The surface this binder covers is mostly helical: a greasy patch of leucine, valine, methionine and tyrosine, ringed by charged side chains of both signs. It belongs to Mini-ribonuclease 3 from Alicyclobacillaceae, a member of a bacterial enzyme family best known for trimming ribosomal RNA precursors. Everything here, structures and binding alike, is computed by a prediction model; nothing is measured in an assay.

Target, Mini-ribonuclease 3: MKQLWRVEDISPLGLAFIGDAIWEIYARNHCLNLGVRRPRDLHLRCTRYVAASAQAEALKMLEPVLNEAELEMVRRGRNQKSAHVRRNVDVLVYRYSTGFETLIGYLHATDQIERLHELAALALAYLDEIER

Starting binder: MSLSVLVRLLEVIIEIYAKDYQDVLTEKMKKIAKKSKDPEEFLKRFLAEIEELIKEDDNPELKQVAKILEKMLKRVEAEKKQ

Here is the predicted structure of the unmutated complex.
């Protein structure tokens, strides 16, 4: 599927929009790699990775390994105000999750596939470890 | 963050950033974990070991790991002061 848009024309929230979908693919693939098979169990397990709180924790863990361009994208995503913030969600958690998704969207949009894989693998490994 | 979580995370980080040193660094981490009570003590000891390795082998991979450890240590120290 061809990308007909340029990253410089997209807001941080636009990058988070696509980053949400890209991260979902990583999370779902991870669940299958863990051996989960039943549809109900797949949905339940995937929540561990796609929930805003999980994304926020993953981002905090990733920050020490990010380069300057990646940190800037995280900062831009975290600083976005959104009319779509759900009630009962901590504003700080939401901002961190948006920063995480902006980063993922940025790496996807700039065709940094190997880097995206590295960071996703680290985030998924971390999220699995803190659940133990 | 528990010590076991930190060690596991660092194993993945080493695989990404310093794969050529994976066996050496993993062995050092296991020894340091036995002597360390918390993440702060572990990070201080491990960073010191990396800095000694850099003196013998001035390699960008080791320098990158040292930089990551320094950032992690600063965050752990800031959290303990609160």
């Amino acid at each position: 599927m061809k990308q007909l848009w340029r990253v410089e024309d997209i807001s941080p929230l636009g990058l988070a929009f696509i980053g949400d979908a890209i991260w979902e693919i990583y999370a779902r693939n991870h669940c299958l790699n863990l051996g989960v098979r039943r549809p109900r169990d797949l949905h339940l397990r995937c929540t561990r990775y796609v929930a805003a709180s999980a994304q926020a924790e993953a981002l905090k863990m990733l920050e020490p390994v990010l380069n300057e361009a990646e940190l800037e994208m995280v900062r831009r995503g975290r600083n976005q105000k959104s009319a779509h913030v759900r009630r009962n969600v901590d504003v700080l958690v939401y901002r961190y999750s948006t920063g995480f998704e902006t980063l993922i969207g940025y790496l996807h949009a700039t065709d940094q596939i190997e880097r995206l894989h590295e960071l996703a693998a680290l985030a998924l490994a971390y999220l699995d470890e803190i659940e133990r | 963050m528990s010590l076991s979580v930190l060690v596991r995370l660092l194993e993945v980080i080493i695989e990404i950033y310093a794969k050529d040193y994976q066996d050496v660094l993993t062995e050092k981490m296991k020894k340091i974990a036995k002597k360390s009570k918390d993440p702060e003590e572990f990070l201080k000891r491990f960073l010191a070991e990396i800095e000694e390795l850099i003196k013998e082998d001035d390699n960008p991979e080791l320098k990158q790991v040292a930089k990551i450890l320094e950032k992690m240590l600063k965050r752990v120290e800031a959290e303990k002061k609160q």

The binder is an 82-residue helical protein that meets the target through its first and last helices. On helix 1, Val5 sits against the target's Tyr126, Glu129 and Ile130, Leu9 against Met61 and Leu122, and Val12 and Ile13 against Leu122, with Ile13 also reaching Val65. Arg8 and Ile16 lie beside the target's Glu129 and Glu118. Tyr17 covers Val65 and hydrogen-bonds to Arg115. On helix 4, Ile68 touches Val65, Lys71 and Met72 rest on Pro64, and Arg75 hydrogen-bonds to the backbone of Lys60. This binder is the first baseline; each design below is compared with the best one so far.

## Design 1: positions 8, 16 and 68

The mutations are Arg8→Phe, Ile16→Gly and Ile68→Val. In the baseline these residues contact the target's Glu129, Glu118 and Val65, in that order. In this binder, the three mutations together are predicted to reduce binding, and the baseline stays. The model finds no reliable placement for the new side chains, so their contacts cannot be described. Glycine has no side chain to cover the target, which may contribute, but the three effects cannot be separated.

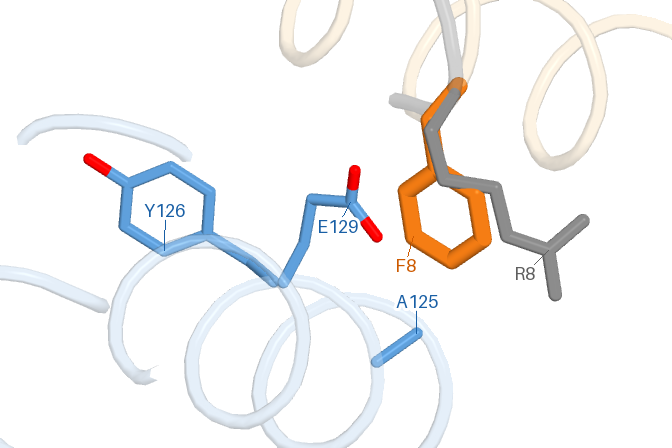
Arg8→Phe, with the old side chain in gray, the new one in orange and the target's Ala125, Tyr126 and Glu129 in blue. In every panel, a dashed line is a polar contact in that particular model; the text goes by what most predictions agree on, which may be fewer bonds.

## Design 2: position 16

Ile16→Glu is the only mutation. Ile16, on helix 1, lies against the target's Glu118. Predicted binding after Ile16→Glu is weaker, and the baseline is kept. The pose of Glu16 is uncertain. A likely reason is that an acidic side chain replaces a nonpolar one beside an acidic target residue.

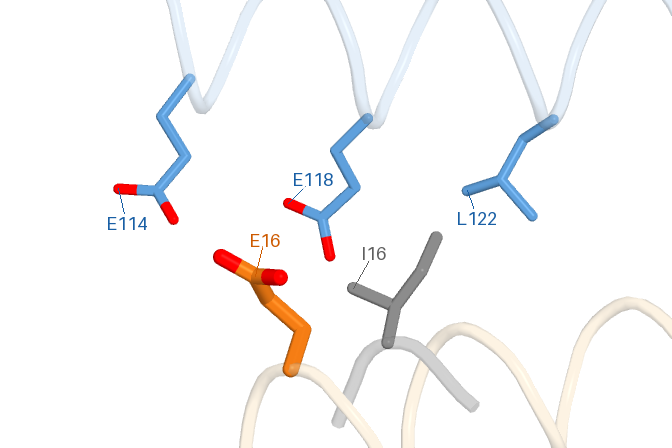
Ile16→Glu beside the target's Glu114, Glu118 and Leu122.

## Design 3: positions 1, 17 and 68

Here Met1→Ala, Tyr17→Phe and Ile68→Ala come together. Met1 only grazes the target's Tyr126, Tyr17 covers Val65 and hydrogen-bonds to Arg115, and Ile68 touches Val65. The modelled consequence for complex formation is a loss, so the baseline is unchanged. No new contacts can be assigned with confidence. Phenylalanine lacks tyrosine's hydroxyl and cannot replace its hydrogen bond to Arg115, which may be part of the cost; the smaller alanines may also matter.

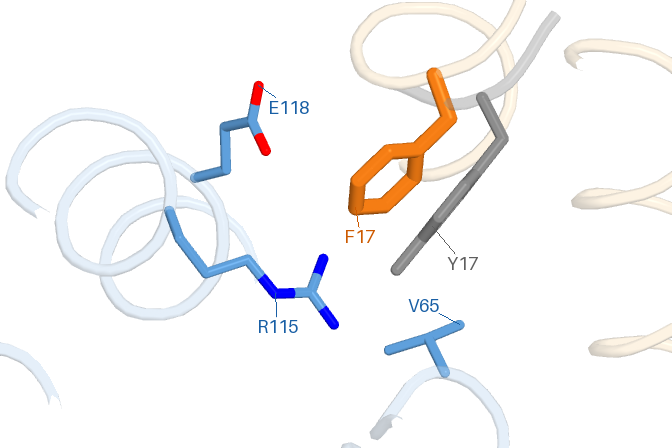
Tyr17→Phe with the target's Val65, Arg115 and Glu118.

## Design 4: positions 9 and 68

The pair is Leu9→Tyr and Ile68→Leu. Leu9 fills space against the target's Met61 and Leu122, while Ile68 meets Val65 from helix 4. Carrying both, the binder is expected to attach to the target less firmly, and the baseline stands. Neither new side chain is placed dependably. Tyrosine is bulkier than leucine and may fit poorly here, though this pair alone cannot say which mutation is responsible.

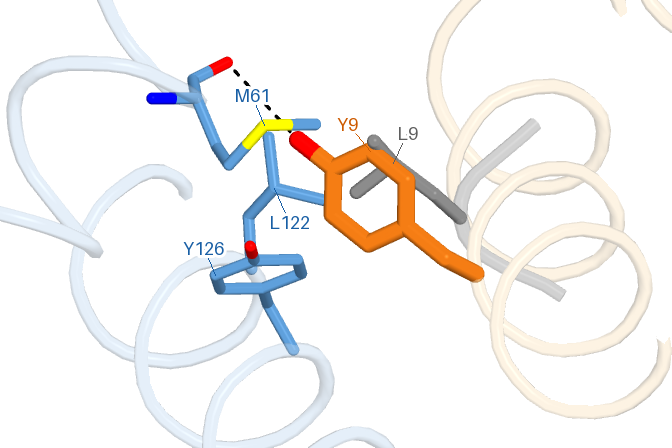
Leu9→Tyr near the target's Met61, Leu122 and Tyr126.

## Design 5: positions 8 and 71

Arg8→Gln removes a positive charge next to the target's Glu129; Lys71→Arg keeps the charge on a residue that rests on Pro64. The binder with both is a weaker predicted hit than the baseline, which is retained. The new contacts are unresolved. Losing the charge opposite Glu129 is a plausible cause, but the arginine at position 71 cannot be excluded.

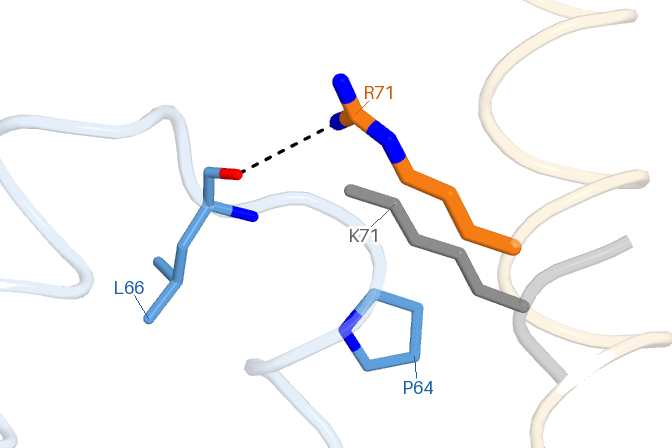
Lys71→Arg next to the target's Pro64 and Leu66.

## Design 6: positions 8, 17 and 71

Arg8→Ile, Tyr17→Gln and Lys71→Ala change three contact residues, which in the baseline meet Glu129, Val65 with Arg115, and Pro64 on the target. With all three present, the binder's hold on the target is predicted to loosen, and the baseline carries on. The model gives no trustworthy position for the replacements. Glutamine lacks tyrosine's aromatic ring, so poorer cover over Val65 may contribute, alongside the other two changes.

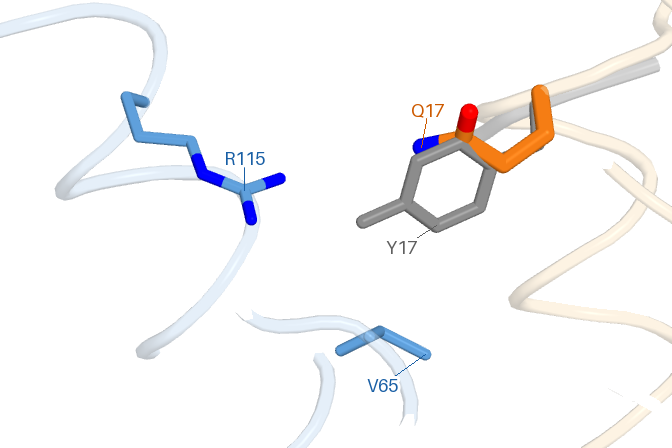
Tyr17→Gln with the target's Val65 and Arg115.

## Design 7: position 8

Arg8→Glu stands alone and reverses the charge of the residue lying against the target's Glu129. In this binder, Arg8→Glu is predicted to reduce binding; the baseline remains. Glu8 has no dependable pose. With no other mutation present, the loss belongs to this position, and repulsion between two acidic side chains is the probable reason.

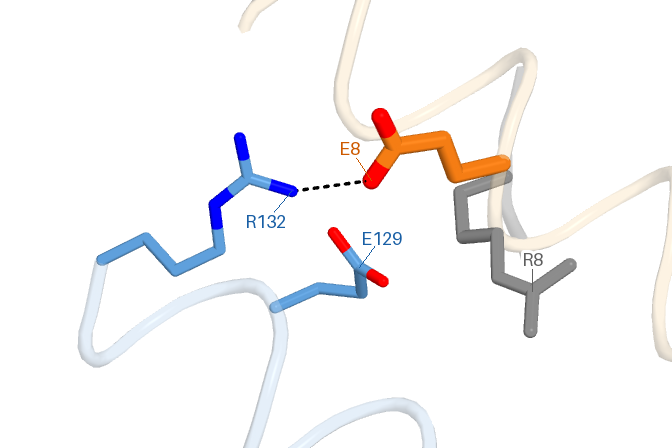
Arg8→Glu near the target's Glu129 and Arg132.

## Design 8: positions 8, 16 and 17

The mutations are Arg8→His, Ile16→Arg and Tyr17→Arg, all on helix 1. The old residues meet the target's Glu129, Glu118, and Val65 with Arg115. Predicted binding after this triple change is weaker, so the baseline is untouched. The new contacts stay undefined. Arg17 would bring a positive charge towards the target's Arg115, a likely handicap, but no single mutation can be blamed.

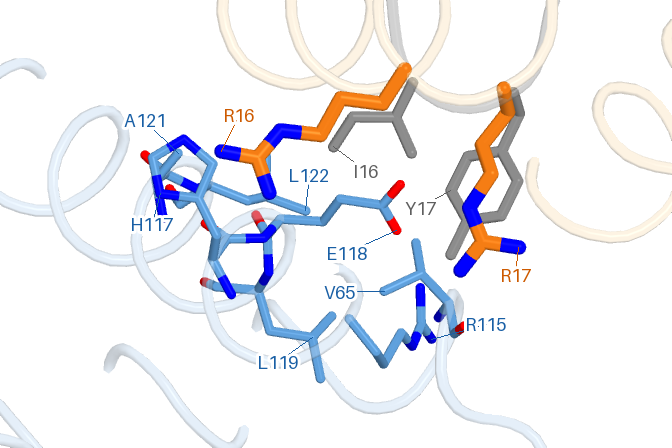
Tyr17→Arg and Ile16→Arg laid onto the earlier design's pose, with the target's Val65, Arg115, His117, Glu118, Leu119, Ala121 and Leu122.

## Design 9: positions 17, 68 and 71

Tyr17→Asn joins Ile68→Glu and Lys71→His. The originals cover the target's Val65 from two helices, reach Arg115 and rest on Pro64. For complex formation, the computed consequence is a loss, and the baseline stays in place. None of the three new side chains is confidently positioned. Asparagine and glutamate are both polar where the target offers nonpolar Val65, which probably counts against them, although their shares are unknown.

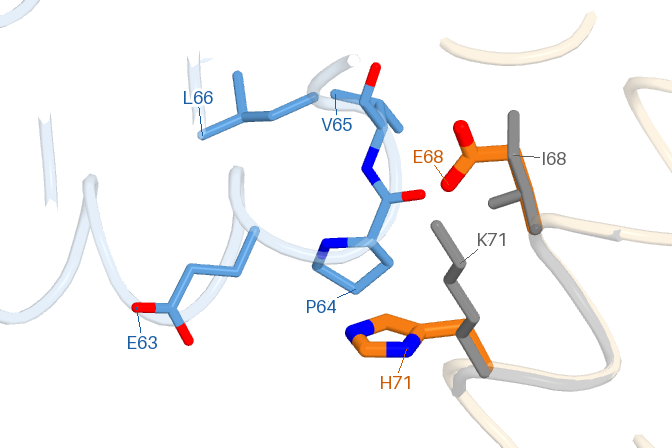
Ile68→Glu and Lys71→His laid onto the earlier design's pose, with the target's Glu63, Pro64, Val65 and Leu66.

## Design 10: position 68

Ile68→Leu appears alone, exchanging one nonpolar side chain for another of equal size against the target's Val65. Carrying Ile68→Leu, the binder is predicted to attach less firmly, and the baseline holds its place. Leu68 is not reliably placed. Size and polarity barely change, so only the different branching is left as a possible cause, and the contacts do not confirm it.

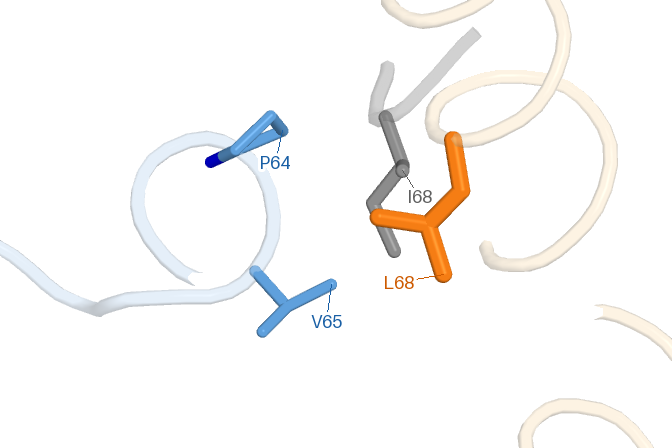
Ile68→Leu with the target's Pro64 and Val65.

## Design 11: positions 6, 60 and 78

Leu6→Ala, Pro60→Ser and Ala78→Glu all fall at positions with no steady contact to the target. The binder with these mutations is a weaker predicted hit than the baseline, which is kept. The model does not settle the new side chains, and the contacts do not explain the result. An effect on the binder's own fold is possible but not shown.

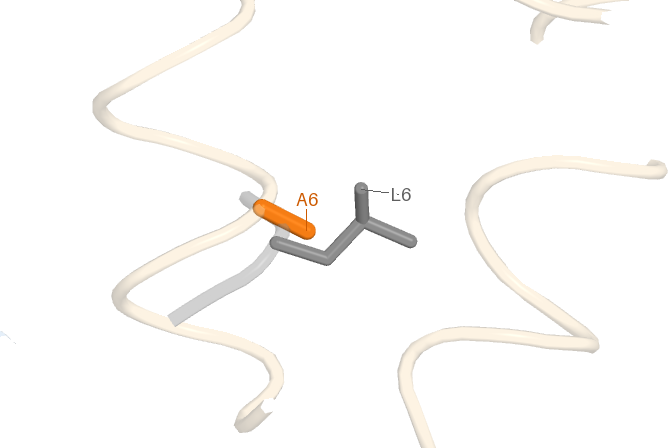
Leu6→Ala, with no target residue close enough to be drawn.

## Design 12: positions 8, 9 and 17

This design combines Arg8→Tyr, Leu9→Arg and Tyr17→Arg. The old side chains contact the target's Glu129, then Met61 and Leu122, then Val65 and Arg115. Provided all three are present, the binder's hold on the target is expected to loosen; the baseline is unchanged. No firm contacts emerge. Arg9 puts a charge against a nonpolar patch, a plausible penalty that cannot be separated from the other two.

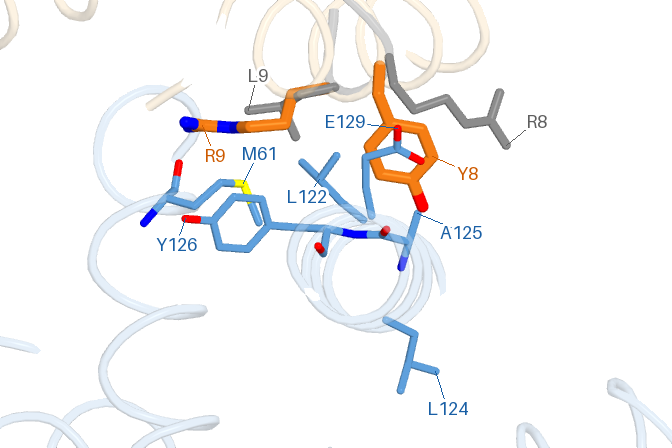
Leu9→Arg and Arg8→Tyr laid onto the earlier design's pose, with the target's Met61, Leu122, Leu124, Ala125, Tyr126 and Glu129.

## Design 13: position 12

Val12→Phe enlarges a nonpolar residue that lies on the target's Leu122. In this binder, Val12→Phe is predicted to leave binding about the same, so it is not carried forward. Phe12 still covers Leu122. Elsewhere, Arg8 gains a salt bridge with the target's Glu129, while Ile13 loses its contact with Leu122. The gain and the loss may roughly cancel.

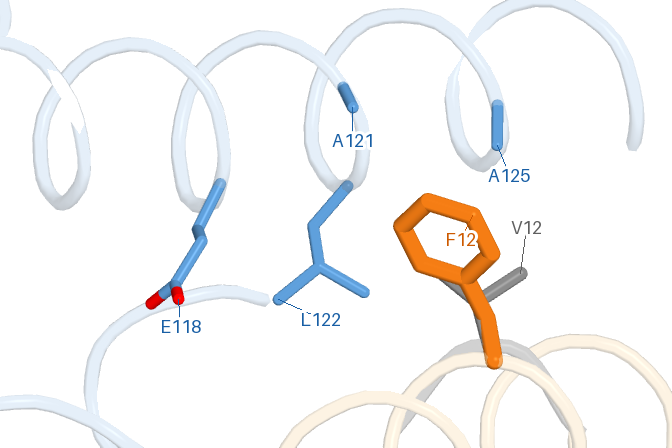
Val12→Phe with the target's Glu118, Ala121, Leu122 and Ala125.

## Design 14: position 9

Leu9→Val shortens the nonpolar side chain that touches the target's Met61 and Leu122. Predicted binding after Leu9→Val is far stronger, and this design becomes the baseline. Val9 keeps Met61, gives up Leu122 and gains Tyr126, while Met1 now rests on Tyr126 too. The smaller side chain may fit better here, with Met1 adding nonpolar cover.

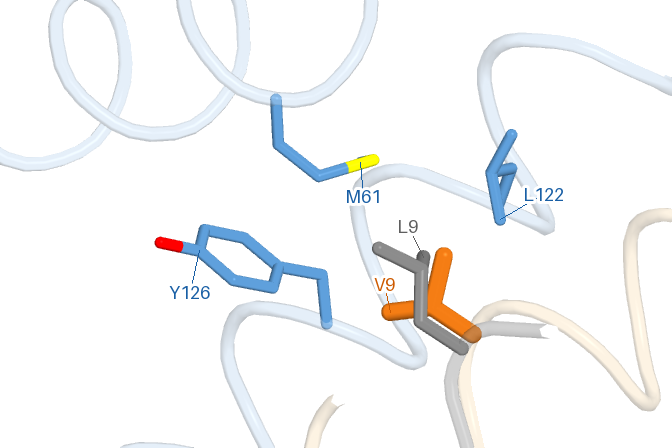
Leu9→Val near the target's Met61, Leu122 and Tyr126.

## Design 15: positions 8 and 16

On the Val9 baseline come Arg8→Tyr and Ile16→Val. Arg8 lies along the target's Glu129 and Ile16 against Glu118. The modelled consequence for complex formation is a large loss, and the Val9 baseline stays. The new contacts are not resolved. Tyrosine cannot supply arginine's positive charge to Glu129, a likely factor, but the shorter Val16 may share the cost.

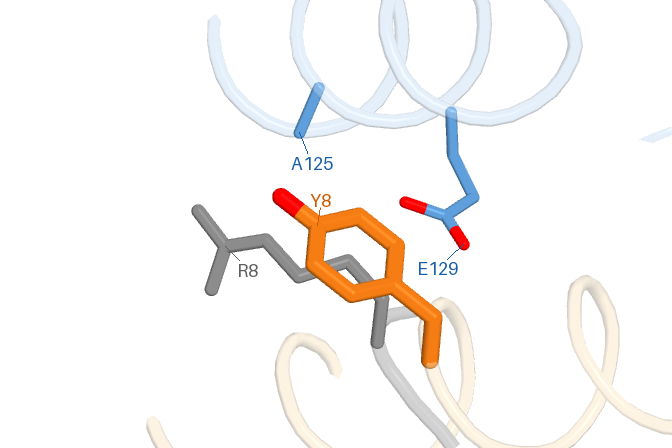
Arg8→Tyr with the target's Ala125 and Glu129.

## Design 16: positions 20 and 75

Asp20→Lys changes a loop residue that makes no steady target contact. Arg75→Gln changes the helix 4 residue that hydrogen-bonds to the backbone of the target's Lys60. Carrying both, the binder is predicted to attach more firmly, and both mutations join the baseline. Gln75 keeps the hydrogen bond and also rests on Pro64; Lys20 still touches nothing steadily. Removing a positive charge near Lys60 may help, but the pair is not separated.

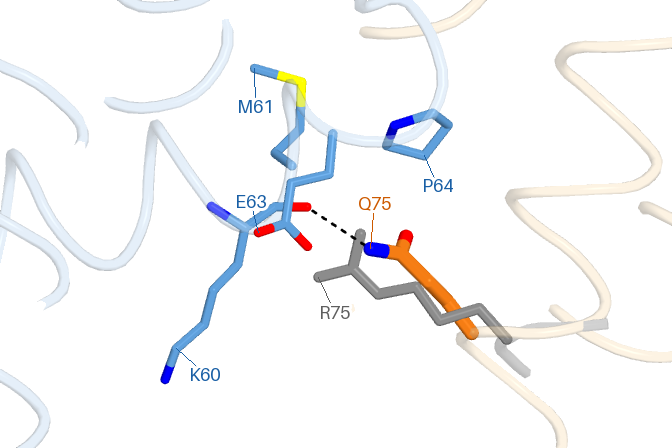
Arg75→Gln with the target's Lys60, Met61, Glu63 and Pro64.

## Design 17: positions 4, 57 and 61

Ser4→Arg, Asp57→Glu and Glu61→Gln are added together. Ser4 only brushes the target's Glu129, and the other two make no steady contact. The binder with all three is a stronger predicted hit than the baseline, and the mutations are carried forward. Arg4 lies along Glu129, forms a salt bridge with it, and hydrogen-bonds to the backbone of Glu129 and Arg132. Attraction between opposite charges is the likely benefit, despite the like charge of nearby Arg132. Positions 57 and 61 still lack contacts, though their contribution is untested.

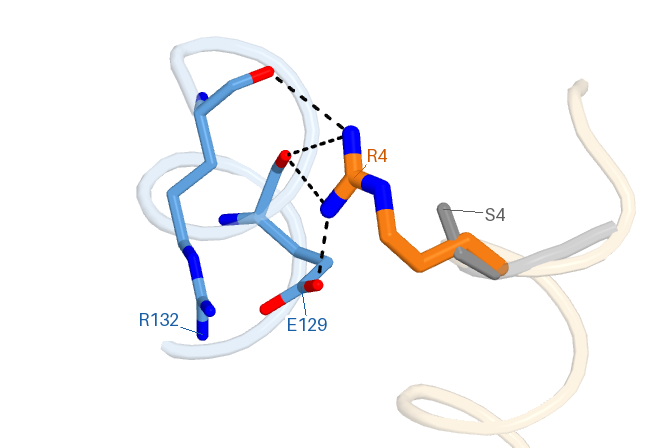
Ser4→Arg with the target's Glu129 and Arg132.

## The finished binder

Design 17 is the overall best, predicted to bind far better than the starting binder. It carries Ser4→Arg, Leu9→Val, Asp20→Lys, Asp57→Glu, Glu61→Gln and Arg75→Gln.

Final binder: MSLRVLVRVLEVIIEIYAKKYQDVLTEKMKKIAKKSKDPEEFLKRFLAEIEELIKEEDNPQLKQVAKILEKMLKQVEAEKKQ

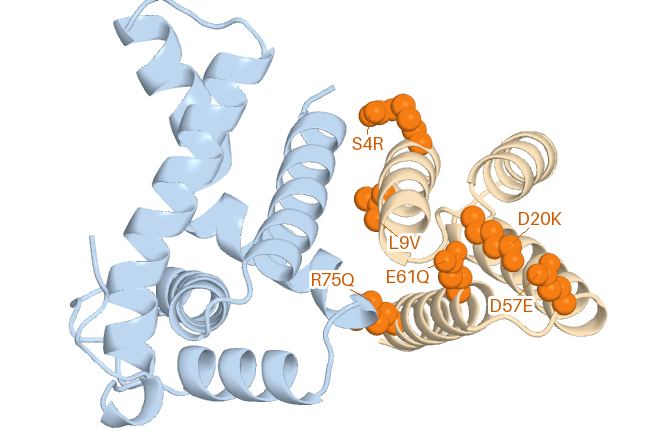
The whole final complex, with the target in pale blue, the binder in pale orange and the side chains that differ from the start as orange spheres.

## What this target wants from a binder

The predictions favor a nonpolar stripe on helix 1 with basic residues at its edge. Val9 is the clearest case: on its own it brings a large predicted gain over leucine, against the target's Met61 and Tyr126. Position 12 accepts valine or phenylalanine over Leu122. Val5, Ile13 and Met72 also line the interface but are never varied.

Beside the target's Glu129, the predictions favor arginine at position 8. Glutamate there is unfavorable by itself, and every other replacement appears only in weaker combinations. Arg4 meets the same glutamate in the best design, though its benefit is not separated from that of positions 57 and 61. At position 16, near Glu118, isoleucine is preferred to glutamate; glycine, arginine and valine are tested only in company.

Around Val65, the predictions favor isoleucine at position 68, since even leucine alone costs binding. Keeping Tyr17, which offers both an aromatic ring and a hydrogen bond to Arg115, is prudent, but none of its replacements is tested alone. The same doubt covers Lys71 on Pro64. Gln75 suits the edge near Lys60 and Pro64, with its credit shared with Lys20.

What to avoid, on these predictions, is acidic side chains facing Glu118 or Glu129, and casual swaps at position 68. Residues without target contacts deserve care too, because changing three of them together weakens predicted binding for reasons the interface does not reveal.